The target is the alpha1 subunit of mammalian platelet-activating factor acetylhydrolase IB. The site comprises exposed strand segments, the loops beside them and flanking helices, and offers backbone hydrogen-bonding groups among hydrophobic and charged side chains.

Target sequence: MMPLCPHTSCPQIWRELFSPLHALNFGIGGDSTQHVLWRLENGELEHIRPKIVVVWVGTNNHGHTAEQVTGGIKAIVQLVNERQPQARVVVLGLLPRGQHPNPLREKNRRVNELVRAALAGHPRAHFLDADPGFVHSDGTISHHDMYDYLHLSRLGYTPVCRALHSLLLRLLTQDQGQGGAPLPEPSP

The starting design is a 63-residue minibinder that meets this site with an N-terminal loop, a strand and two helices.

Starting sequence: MSFIFLIILIFDRKNDEENRKEKKEIFLKLLKKYKKKAKEGGNKIYKKAYKEIKKQFIFEFIP

Folding the sequences together gives this model.
Amino acid sequence: MMPLCPHTSCPQIWRELFSPLHALNFGIGGDSTQHVLWRLENGELEHIRPKIVVVWVGTNNHGHTAEQVTGGIKAIVQLVNERQPQARVVVLGLLPRGQHPNPLREKNRRVNELVRAALAGHPRAHFLDADPGFVHSDGTISHHDMYDYLHLSRLGYTPVCRALHSLLLRLLTQDQGQGGAPLPEPSP
Amino acid sequence: MSFIFLIILIFDRKNDEENRKEKKEIFLKLLKKYKKKAKEGGNKIYKKAYKEIKKQFIFEFIP
């Protein structure tokens, strides 16, 4: 069972990037959107007041269409917005999978299109595609990035986690802005 | 093999000791709830959640 990095595959990345942000990881390997929704409805949002909730789910929705997966993700975002209105929600895009081109890559890409569109213009929900280009020009994914062409290696996690970390820092900085003059826009 | 959802709950950054104490209390409350629920109905979702969240607690708080 492999929960999300960093405590199984890359504990140093978690301790370097996310522990300093006062982050908790409730990720459970194998969960689908229904499992995540059920857990959020049944305890994981109680007794806390987060600034940001990060959602990365849908790869395990076996047998669902892209529209069904998107619906599950939207339900999760809506629940978080209702239960934790002070929080921003960051939804990570699904990654490609498989050594070679396959229909699950197309499904995941379609989910990303639908979720990005659904969150466009949302004031407190943000979509992040953190795929650094795992599919190479010959159509393959390297086992150096995904050791079984599904689960990320430490090398694969590094750019994904850094992209997420950069966004989290920007959002936390925006929420901490107080009374000061805004930075001038860079010329030309 | 299953892939992961991630809920990273970012709270107000205080000093490190206060942040660590708050995280520990949150984990302990959640673990207590999932342990109780797993005993009451044998619901495999709570048992799985208990085990995985306990791994995270050990990673964060046990040397």

All structures and effects on binding described here come from computation rather than experiment. Each variant changes the binder and is compared with the template, the best design up to that point.

## Variant 1: positions 30 and 46

Changing Leu30 to Ser and Tyr46 to Phe leaves predicted binding about the same. In the first helix, Leu30 lies against target Phe26, Gly43 and Glu44, whereas serine only grazes Phe26. In the second helix, either ring at position 46 meets target Trp38. Hydrogen bonds appear at binder Met1, Ser2 and Lys33 and may offset the lost packing. Neither change is kept.

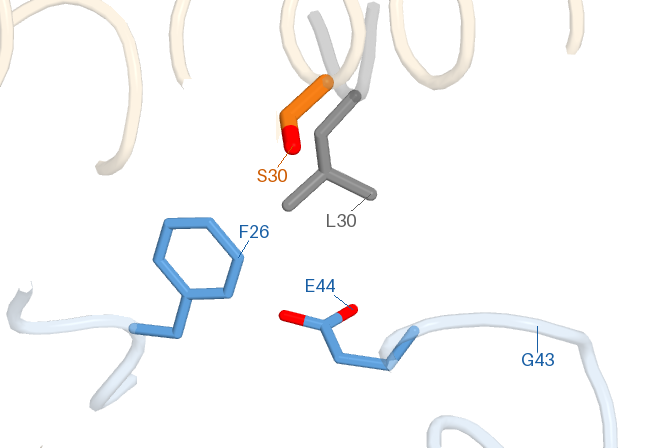
Leu30 to Ser, with the old side chain in gray, the new one in orange and target Phe26, Gly43 and Glu44 in blue. These views use one predicted model apiece and draw its polar contacts as dashes; only those that persist from model to model count as bonds in the text.

## Variant 2: position 59

The predicted effect of Phe59 to Asp is neutral. This second-helix phenylalanine contacts target Pro11, Trp14 and Arg15, and its backbone hydrogen-bonds to Arg15. Aspartate finds no stable partner, which suggests that these contacts contribute little. The starting design remains the template.

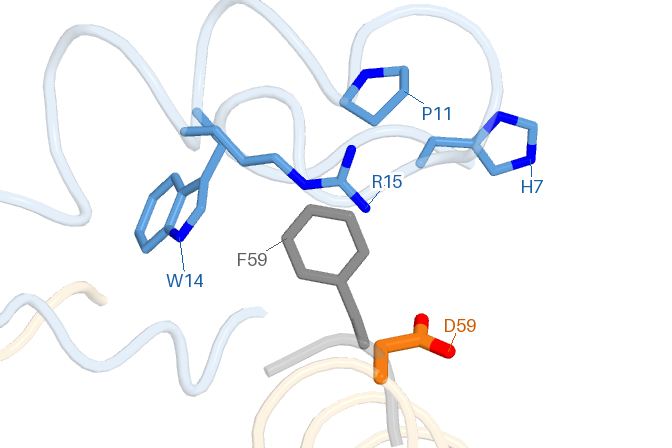
Phe59 to Asp, with target His7, Pro11, Trp14 and Arg15.

## Variant 3: position 9

Leu9 to Phe is predicted to boost binding. This strand position keeps its backbone pairing with target Leu24 and its contacts with Phe26, Ile48, Pro50 and Val53, while trading packing against Leu24 for Glu44 and Leu45. The larger ring probably fills this mostly hydrophobic pocket more completely. Nearby, binder Leu6 gains a backbone hydrogen bond with target Trp56. This variant becomes the template.

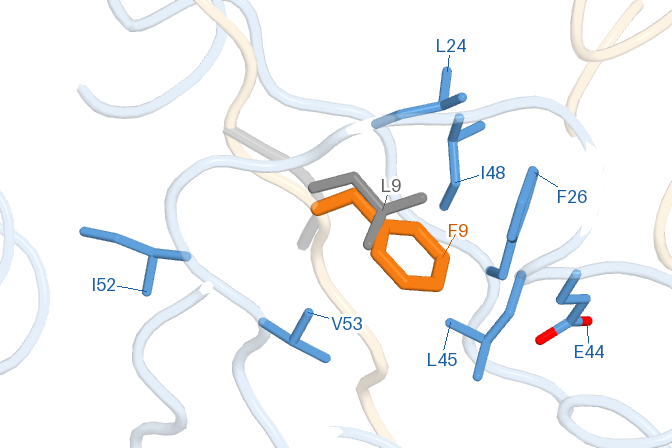
Leu9 to Phe, with target Leu24, Phe26, Glu44, Leu45, Ile48, Ile52 and Val53.

## Variant 4: position 5

With Phe5 to Asn, computed binding hardly moves. In the current template, this loop residue pairs with the backbone of target Ile28 and touches Gly30, Trp56, Thr59 and Asn60. Asparagine instead hydrogen-bonds to the backbone of target Asp31. Phe5 has different partners in the starting design, so the loop may be adaptable enough to absorb the exchange. Phe5 stays.

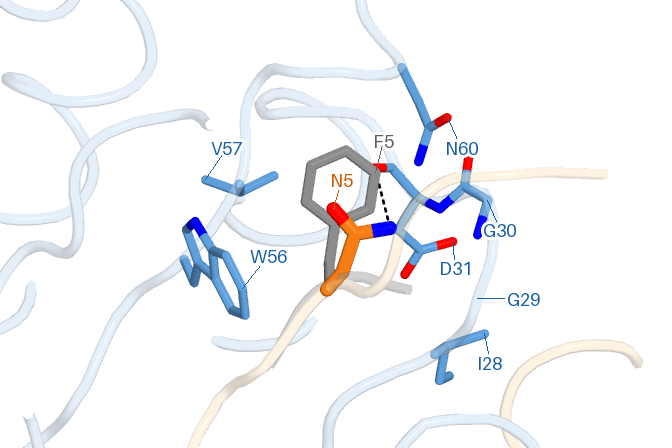
Phe5 to Asn, with target Ile28, Gly29, Gly30, Asp31, Trp56, Val57 and Asn60.

## Variant 5: position 45

Changing Ile45 to Tyr gives a better predicted binder. From the second helix, isoleucine reaches target His35 and Trp38. Tyrosine preserves those contacts and extends to Asp31 and Arg39, hydrogen-bonding to both. A ring tipped with a hydroxyl, which can donate and accept hydrogen bonds, appears well suited to this patch of aromatic and charged residues. Tyr45 is carried forward.

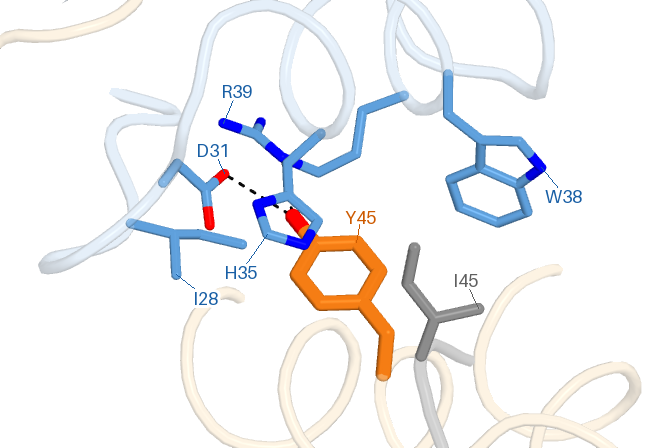
Ile45 to Tyr, with target Ile28, Asp31, His35, Trp38 and Arg39.

## Variant 6: position 7

Ile7 to Pro is predicted to diminish binding. The strand isoleucine sits against target Phe26, Val36 and Leu40. Proline retains a backbone bond with Phe26 but packs only against Leu40, and neighboring binder Leu6 loses its backbone bond with target Trp56. Proline's constrained ring probably distorts the strand as well as covering less surface. The change is dropped.

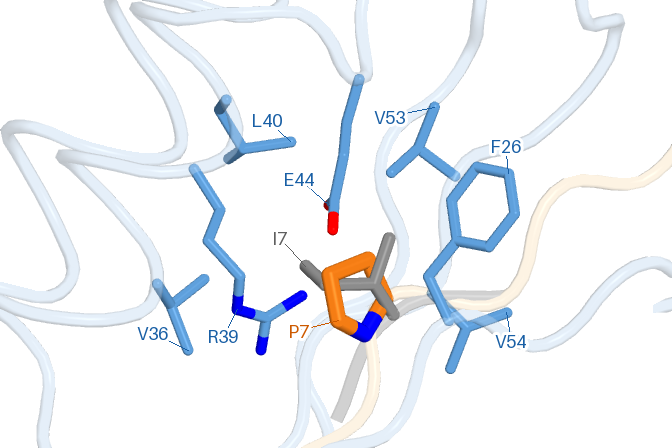
Ile7 to Pro, with target Phe26, Val36, Arg39, Leu40, Glu44, Val53 and Val54.

## Variant 7: position 45

On changing Tyr45 to Phe, computed binding goes down. Without the hydroxyl, the ring still meets target His35 and Trp38 but loses its hydrogen bonds and packing with Asp31 and Arg39. It is left with the same partners as the original isoleucine, which suggests that tyrosine's advantage lies largely in its polar tip. The template keeps Tyr45.

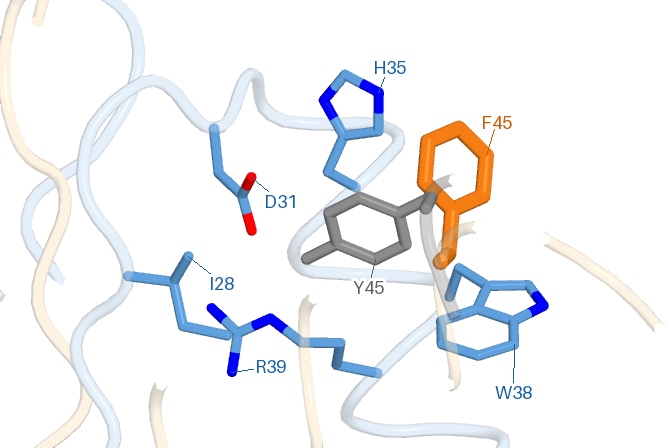
Tyr45 to Phe, with target Ile28, Asp31, His35, Trp38 and Arg39.

## Variant 8: position 6

For Leu6 to Asn, the predicted effect is positive. Just before the strand, both residues contact target Gly27, Ile28 and Val36 and pair with the backbone of Trp56. Asparagine gives up packing against target Asp31 and Val57 but adds hydrogen bonds to Arg39 and the Ile28 backbone. Its amide seems to satisfy polar groups that leucine cannot. Asn6 joins the template.

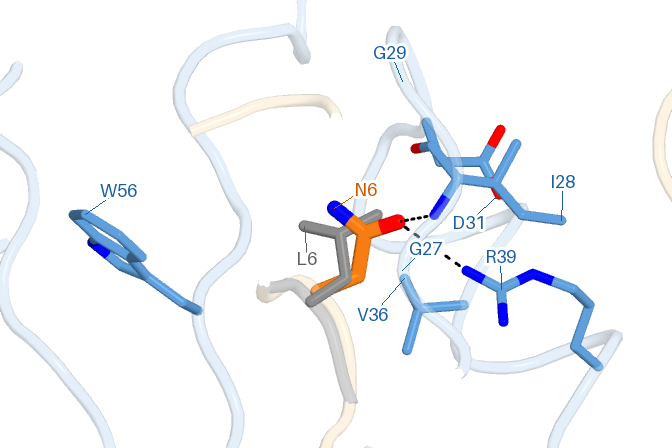
Leu6 to Asn, with target Gly27, Ile28, Gly29, Asp31, Val36, Arg39 and Trp56.

## Variant 9: position 5

Phe5 to Lys yields a poorer predicted binder. In this template, Phe5 lies among target Trp14, Phe18, Trp56, Tyr157 and Cys161, whereas lysine only brushes Gly27, Ile28 and Trp56. Losing this largely aromatic cluster is the likely cost. The ring sits elsewhere in the template for variant 4, which may explain why asparagine is tolerated there. Phe5 is retained.

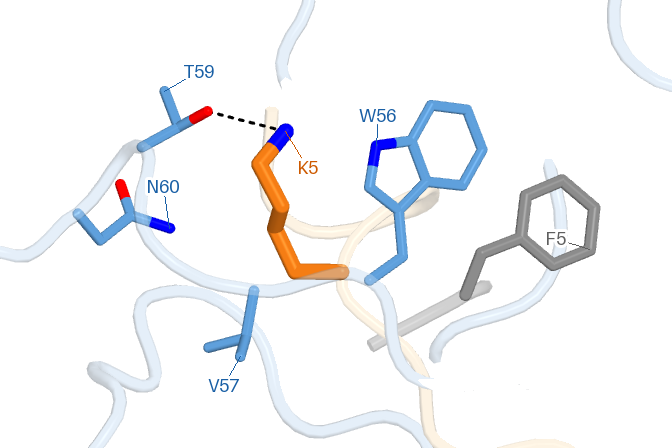
Phe5 to Lys, with the old binder laid onto the new pose beside target Trp56, Val57, Thr59 and Asn60.

## Variant 10: position 23

With Lys23 to Met, computed binding goes down sharply. Both side chains reach from the first helix to target His22 and Leu24. Elsewhere, binder Ile10 loses target Leu21, and binder Arg13 loses its packing and hydrogen bond with target Pro20. The adjoining loop may shift, but the contacts do not explain so large a drop. Lys23 stays.

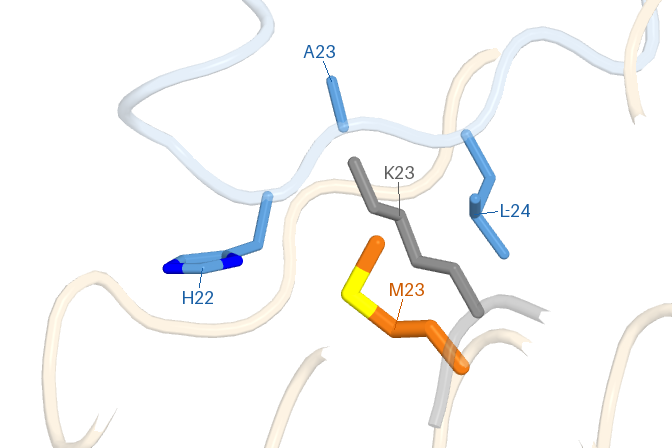
Lys23 to Met, with target His22, Ala23 and Leu24.

## Variant 11: positions 12 and 19

Together, Asp12 to Glu and Asn19 to Gln are predicted to boost binding. In the loop after the strand, Glu12 still touches target Lys51 but lacks aspartate's salt bridge, and its backbone gains a hydrogen bond to target His22. Position 19, in the first helix, contacts His22 as before. Binder Lys23 also gains a hydrogen bond to the backbone of target Ala23, and binder Ile4 meets target Ile28. The longer side chains may let this region settle more closely, although neither change can be credited alone. Both are carried forward.

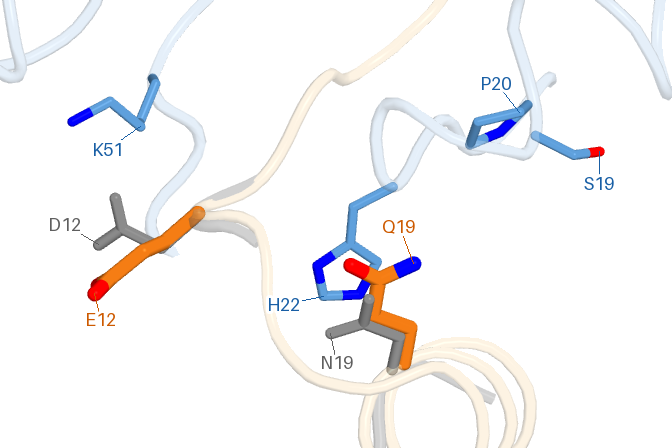
Asp12 to Glu and Asn19 to Gln, with target Ser19, Pro20, His22 and Lys51.

## Variant 12: position 29

Lys29 to Arg makes little difference to predicted binding. In the first helix, arginine rests against target His47, which lysine scarcely reaches. Binder Gln56 gains contact with target Asn25, while binder Lys33 loses target Asn42. These small exchanges apparently bring no net benefit, and the template is unchanged.

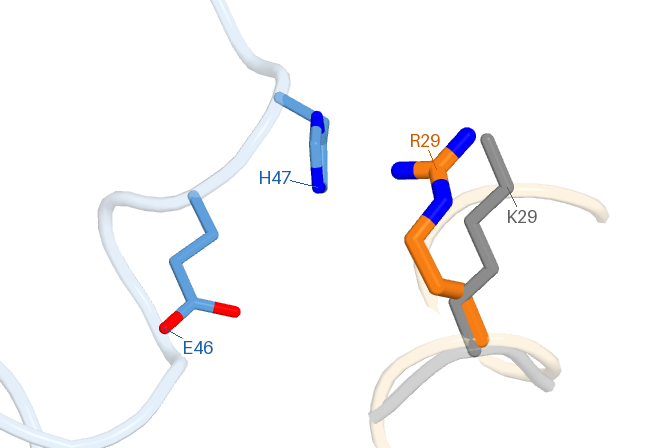
Lys29 to Arg, with target Glu46 and His47.

## Variant 13: position 7

The predicted effect of Ile7 to Phe is negative. The ring keeps isoleucine's contacts with target Phe26, Val36 and Leu40 and adds Arg39 and Glu44, which binder Tyr34 now also reaches. However, binder Phe3 loses target Trp14 and Tyr157, and binder Ile4 loses target Ile28. Extra bulk in the strand may displace the preceding loop, outweighing the local gains. Ile7 is retained.

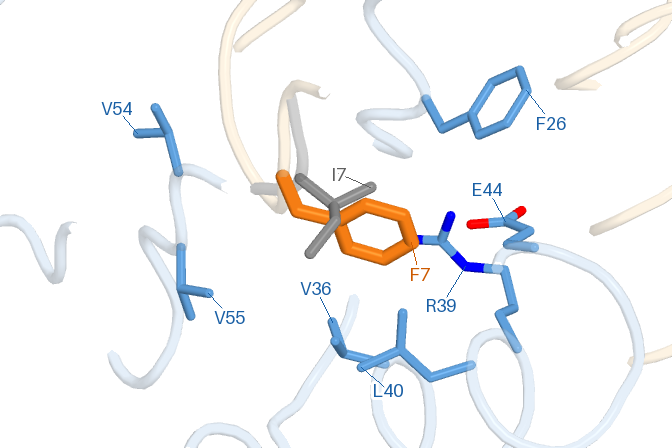
Ile7 to Phe, with target Phe26, Val36, Arg39, Leu40, Glu44, Val54 and Val55.

## Variant 14: positions 45 and 49

Combining Tyr45 to Trp with Ala49 to Lys gives a much poorer predicted binder. Tryptophan touches target Asp31 and His35 but loses Trp38, Arg39 and tyrosine's hydrogen bonds. One helical turn away, where alanine only skims target Ile28, lysine packs against it, hydrogen-bonds to the Gly29 backbone and forms a salt bridge with Asp31. Contacts around target His22 also rearrange. Variant 7 makes the missing hydroxyl a plausible contributor, but the changes are not separated here. Neither is kept.

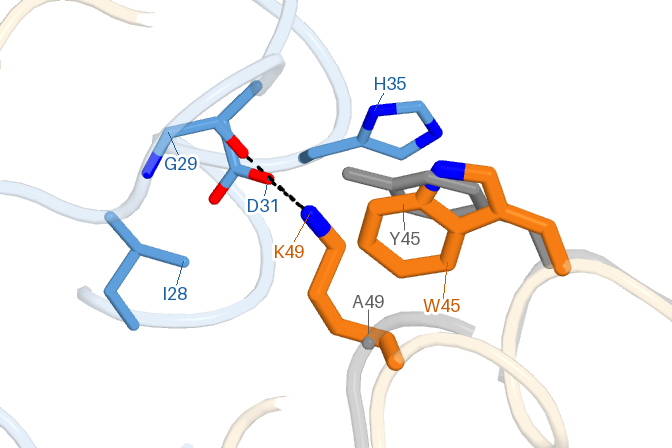
Tyr45 to Trp and Ala49 to Lys, with the old binder laid onto the new pose beside target Ile28, Gly29, Asp31 and His35.

## Variant 15: positions 4 and 33

With Ile4 to His and Lys33 to Arg, computed binding holds level. In the N-terminal loop, histidine keeps target Ile28 and Gly29 and adds Thr8, but its backbone no longer bonds to Asn25. In the first helix, arginine preserves lysine's contacts with target Asn42 and Gly43 and its salt bridge with Glu46, adding a hydrogen bond to the Asn42 backbone. The pair is not adopted.

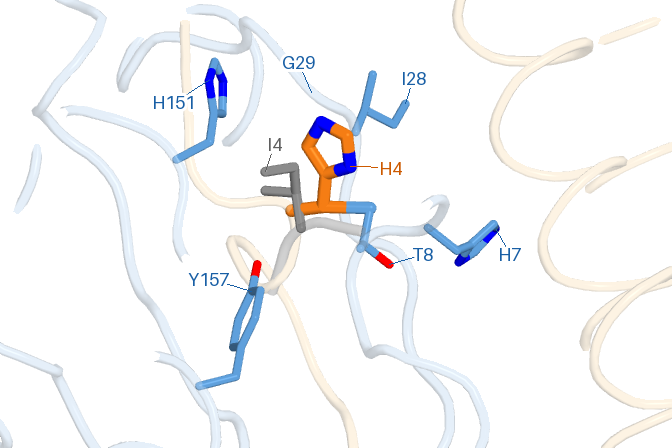
Ile4 to His, with target His7, Thr8, Ile28, Gly29, His151 and Tyr157.

## Variant 16: position 4

Ile4 to His alone has a neutral predicted effect. Here the backbone bond to target Asn25 survives, and histidine touches Gly27 as well as Ile28 and Gly29. This loop position seems to accept either an aliphatic side chain or a polar ring. The template keeps Ile4.

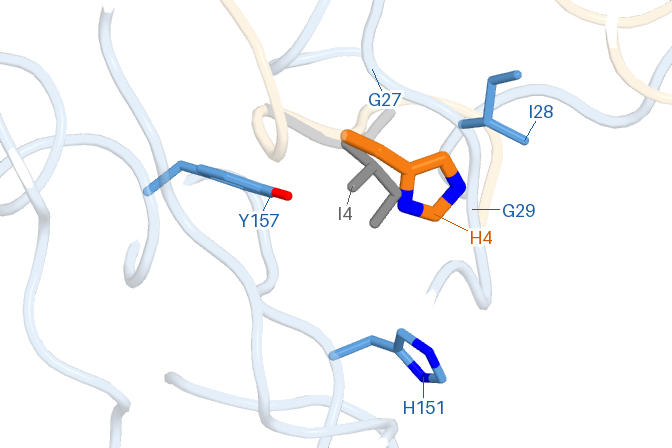
Ile4 to His, with target Gly27, Ile28, Gly29, His151 and Tyr157.

## Variant 17: position 33

On its own, Lys33 to Arg gives a comparable predicted binder. Arginine again maintains the salt bridge with target Glu46 and adds a hydrogen bond to the Asn42 backbone. Binder Tyr34 gains a bond to target Glu44, while binder Phe3 loses target Trp14. Either positive side chain appears adequate, and Lys33 stays.

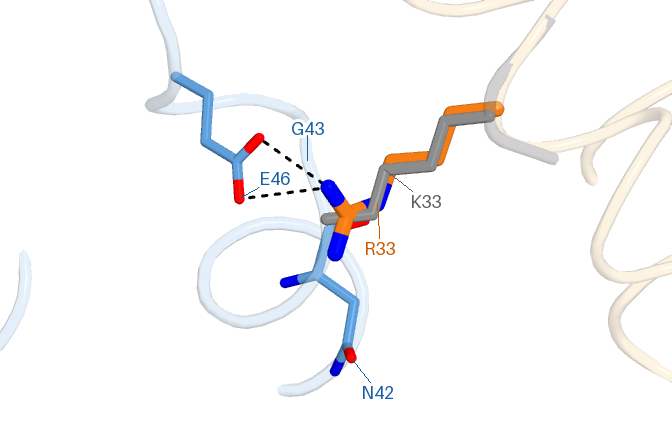
Lys33 to Arg, with target Asn42, Gly43 and Glu46.

## Variant 18: positions 1 and 8

Changing Met1 to Leu and Ile8 to Phe leaves computed binding essentially unchanged. The terminal methionine makes only glancing contact with target Cys5, Pro6 and His7, whereas leucine's backbone bonds to Tyr157. In the strand, Phe8 keeps target Trp14, Asn25 and Val54 and adds Phe18, Ala23, Leu164 and Leu168. Losses elsewhere may cancel these gains, as binder Ile4 leaves target Ile28 and Gly29 and binder Ile10 leaves target Leu168. Neither change is kept.

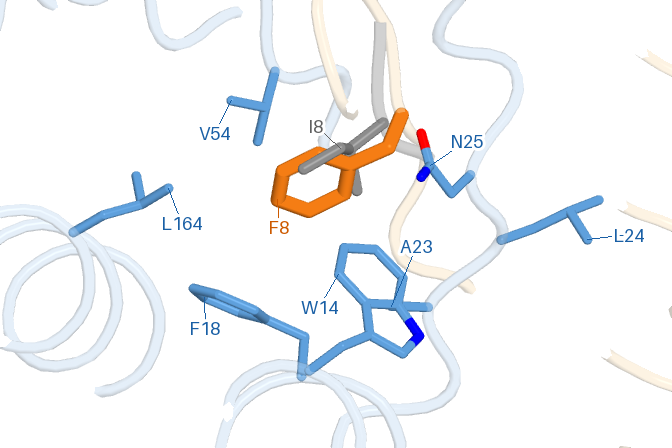
Ile8 to Phe, with target Trp14, Phe18, Ala23, Leu24, Asn25, Val54 and Leu164.

## Final design

The best design is variant 11, which carries Leu6 to Asn, Leu9 to Phe, Asp12 to Glu, Asn19 to Gln and Ile45 to Tyr. It is a far better predicted binder than the starting design, and its interface is modelled with confidence.

Final sequence: MSFIFNIIFIFERKNDEEQRKEKKEIFLKLLKKYKKKAKEGGNKYYKKAYKEIKKQFIFEFIP

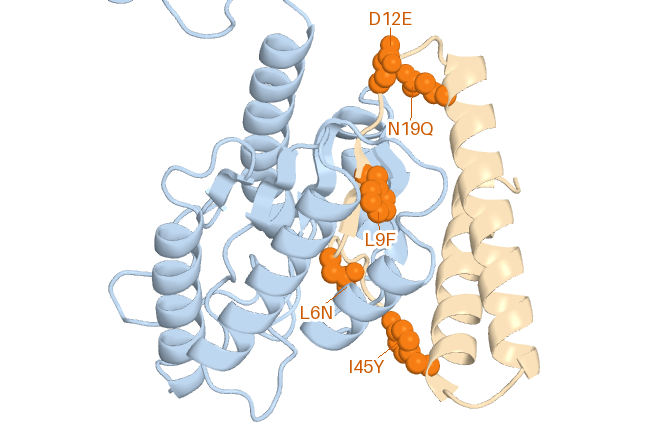
The whole final complex, with the target in pale blue, the binder in pale orange and side chains that differ from the start as orange spheres.

## What the predictions favor

The modelled interface centers on binder residues 6 to 11, whose backbone pairs with target His22, Leu24 and Phe26 on one side and Lys51, Ile52, Val54 and Trp56 on the other. Along this segment, the predictions favor side chains matched to each pocket: asparagine at 6 for target Arg39 and the Ile28 backbone, isoleucine at 7, and the larger phenylalanine at 9. Position 8 appears to accept isoleucine or phenylalanine, and phenylalanine suits position 5 when it lies among the target's aromatic residues.

In the binder's helices, the predictions favor tyrosine at 45, with its hydroxyl reaching target Asp31 and Arg39, and lysine at 23. Binder Glu12 and Gln19 are favored as a pair, while positions 4, 29, 33 and 59 tolerate the replacements tried.

The changes to avoid are proline or phenylalanine at 7, lysine at 5, methionine at 23, phenylalanine at 45, and tryptophan at 45 combined with lysine at 49. Added contacts alone do not reliably raise predicted binding, particularly when the binder's N-terminal loop loses contacts in return.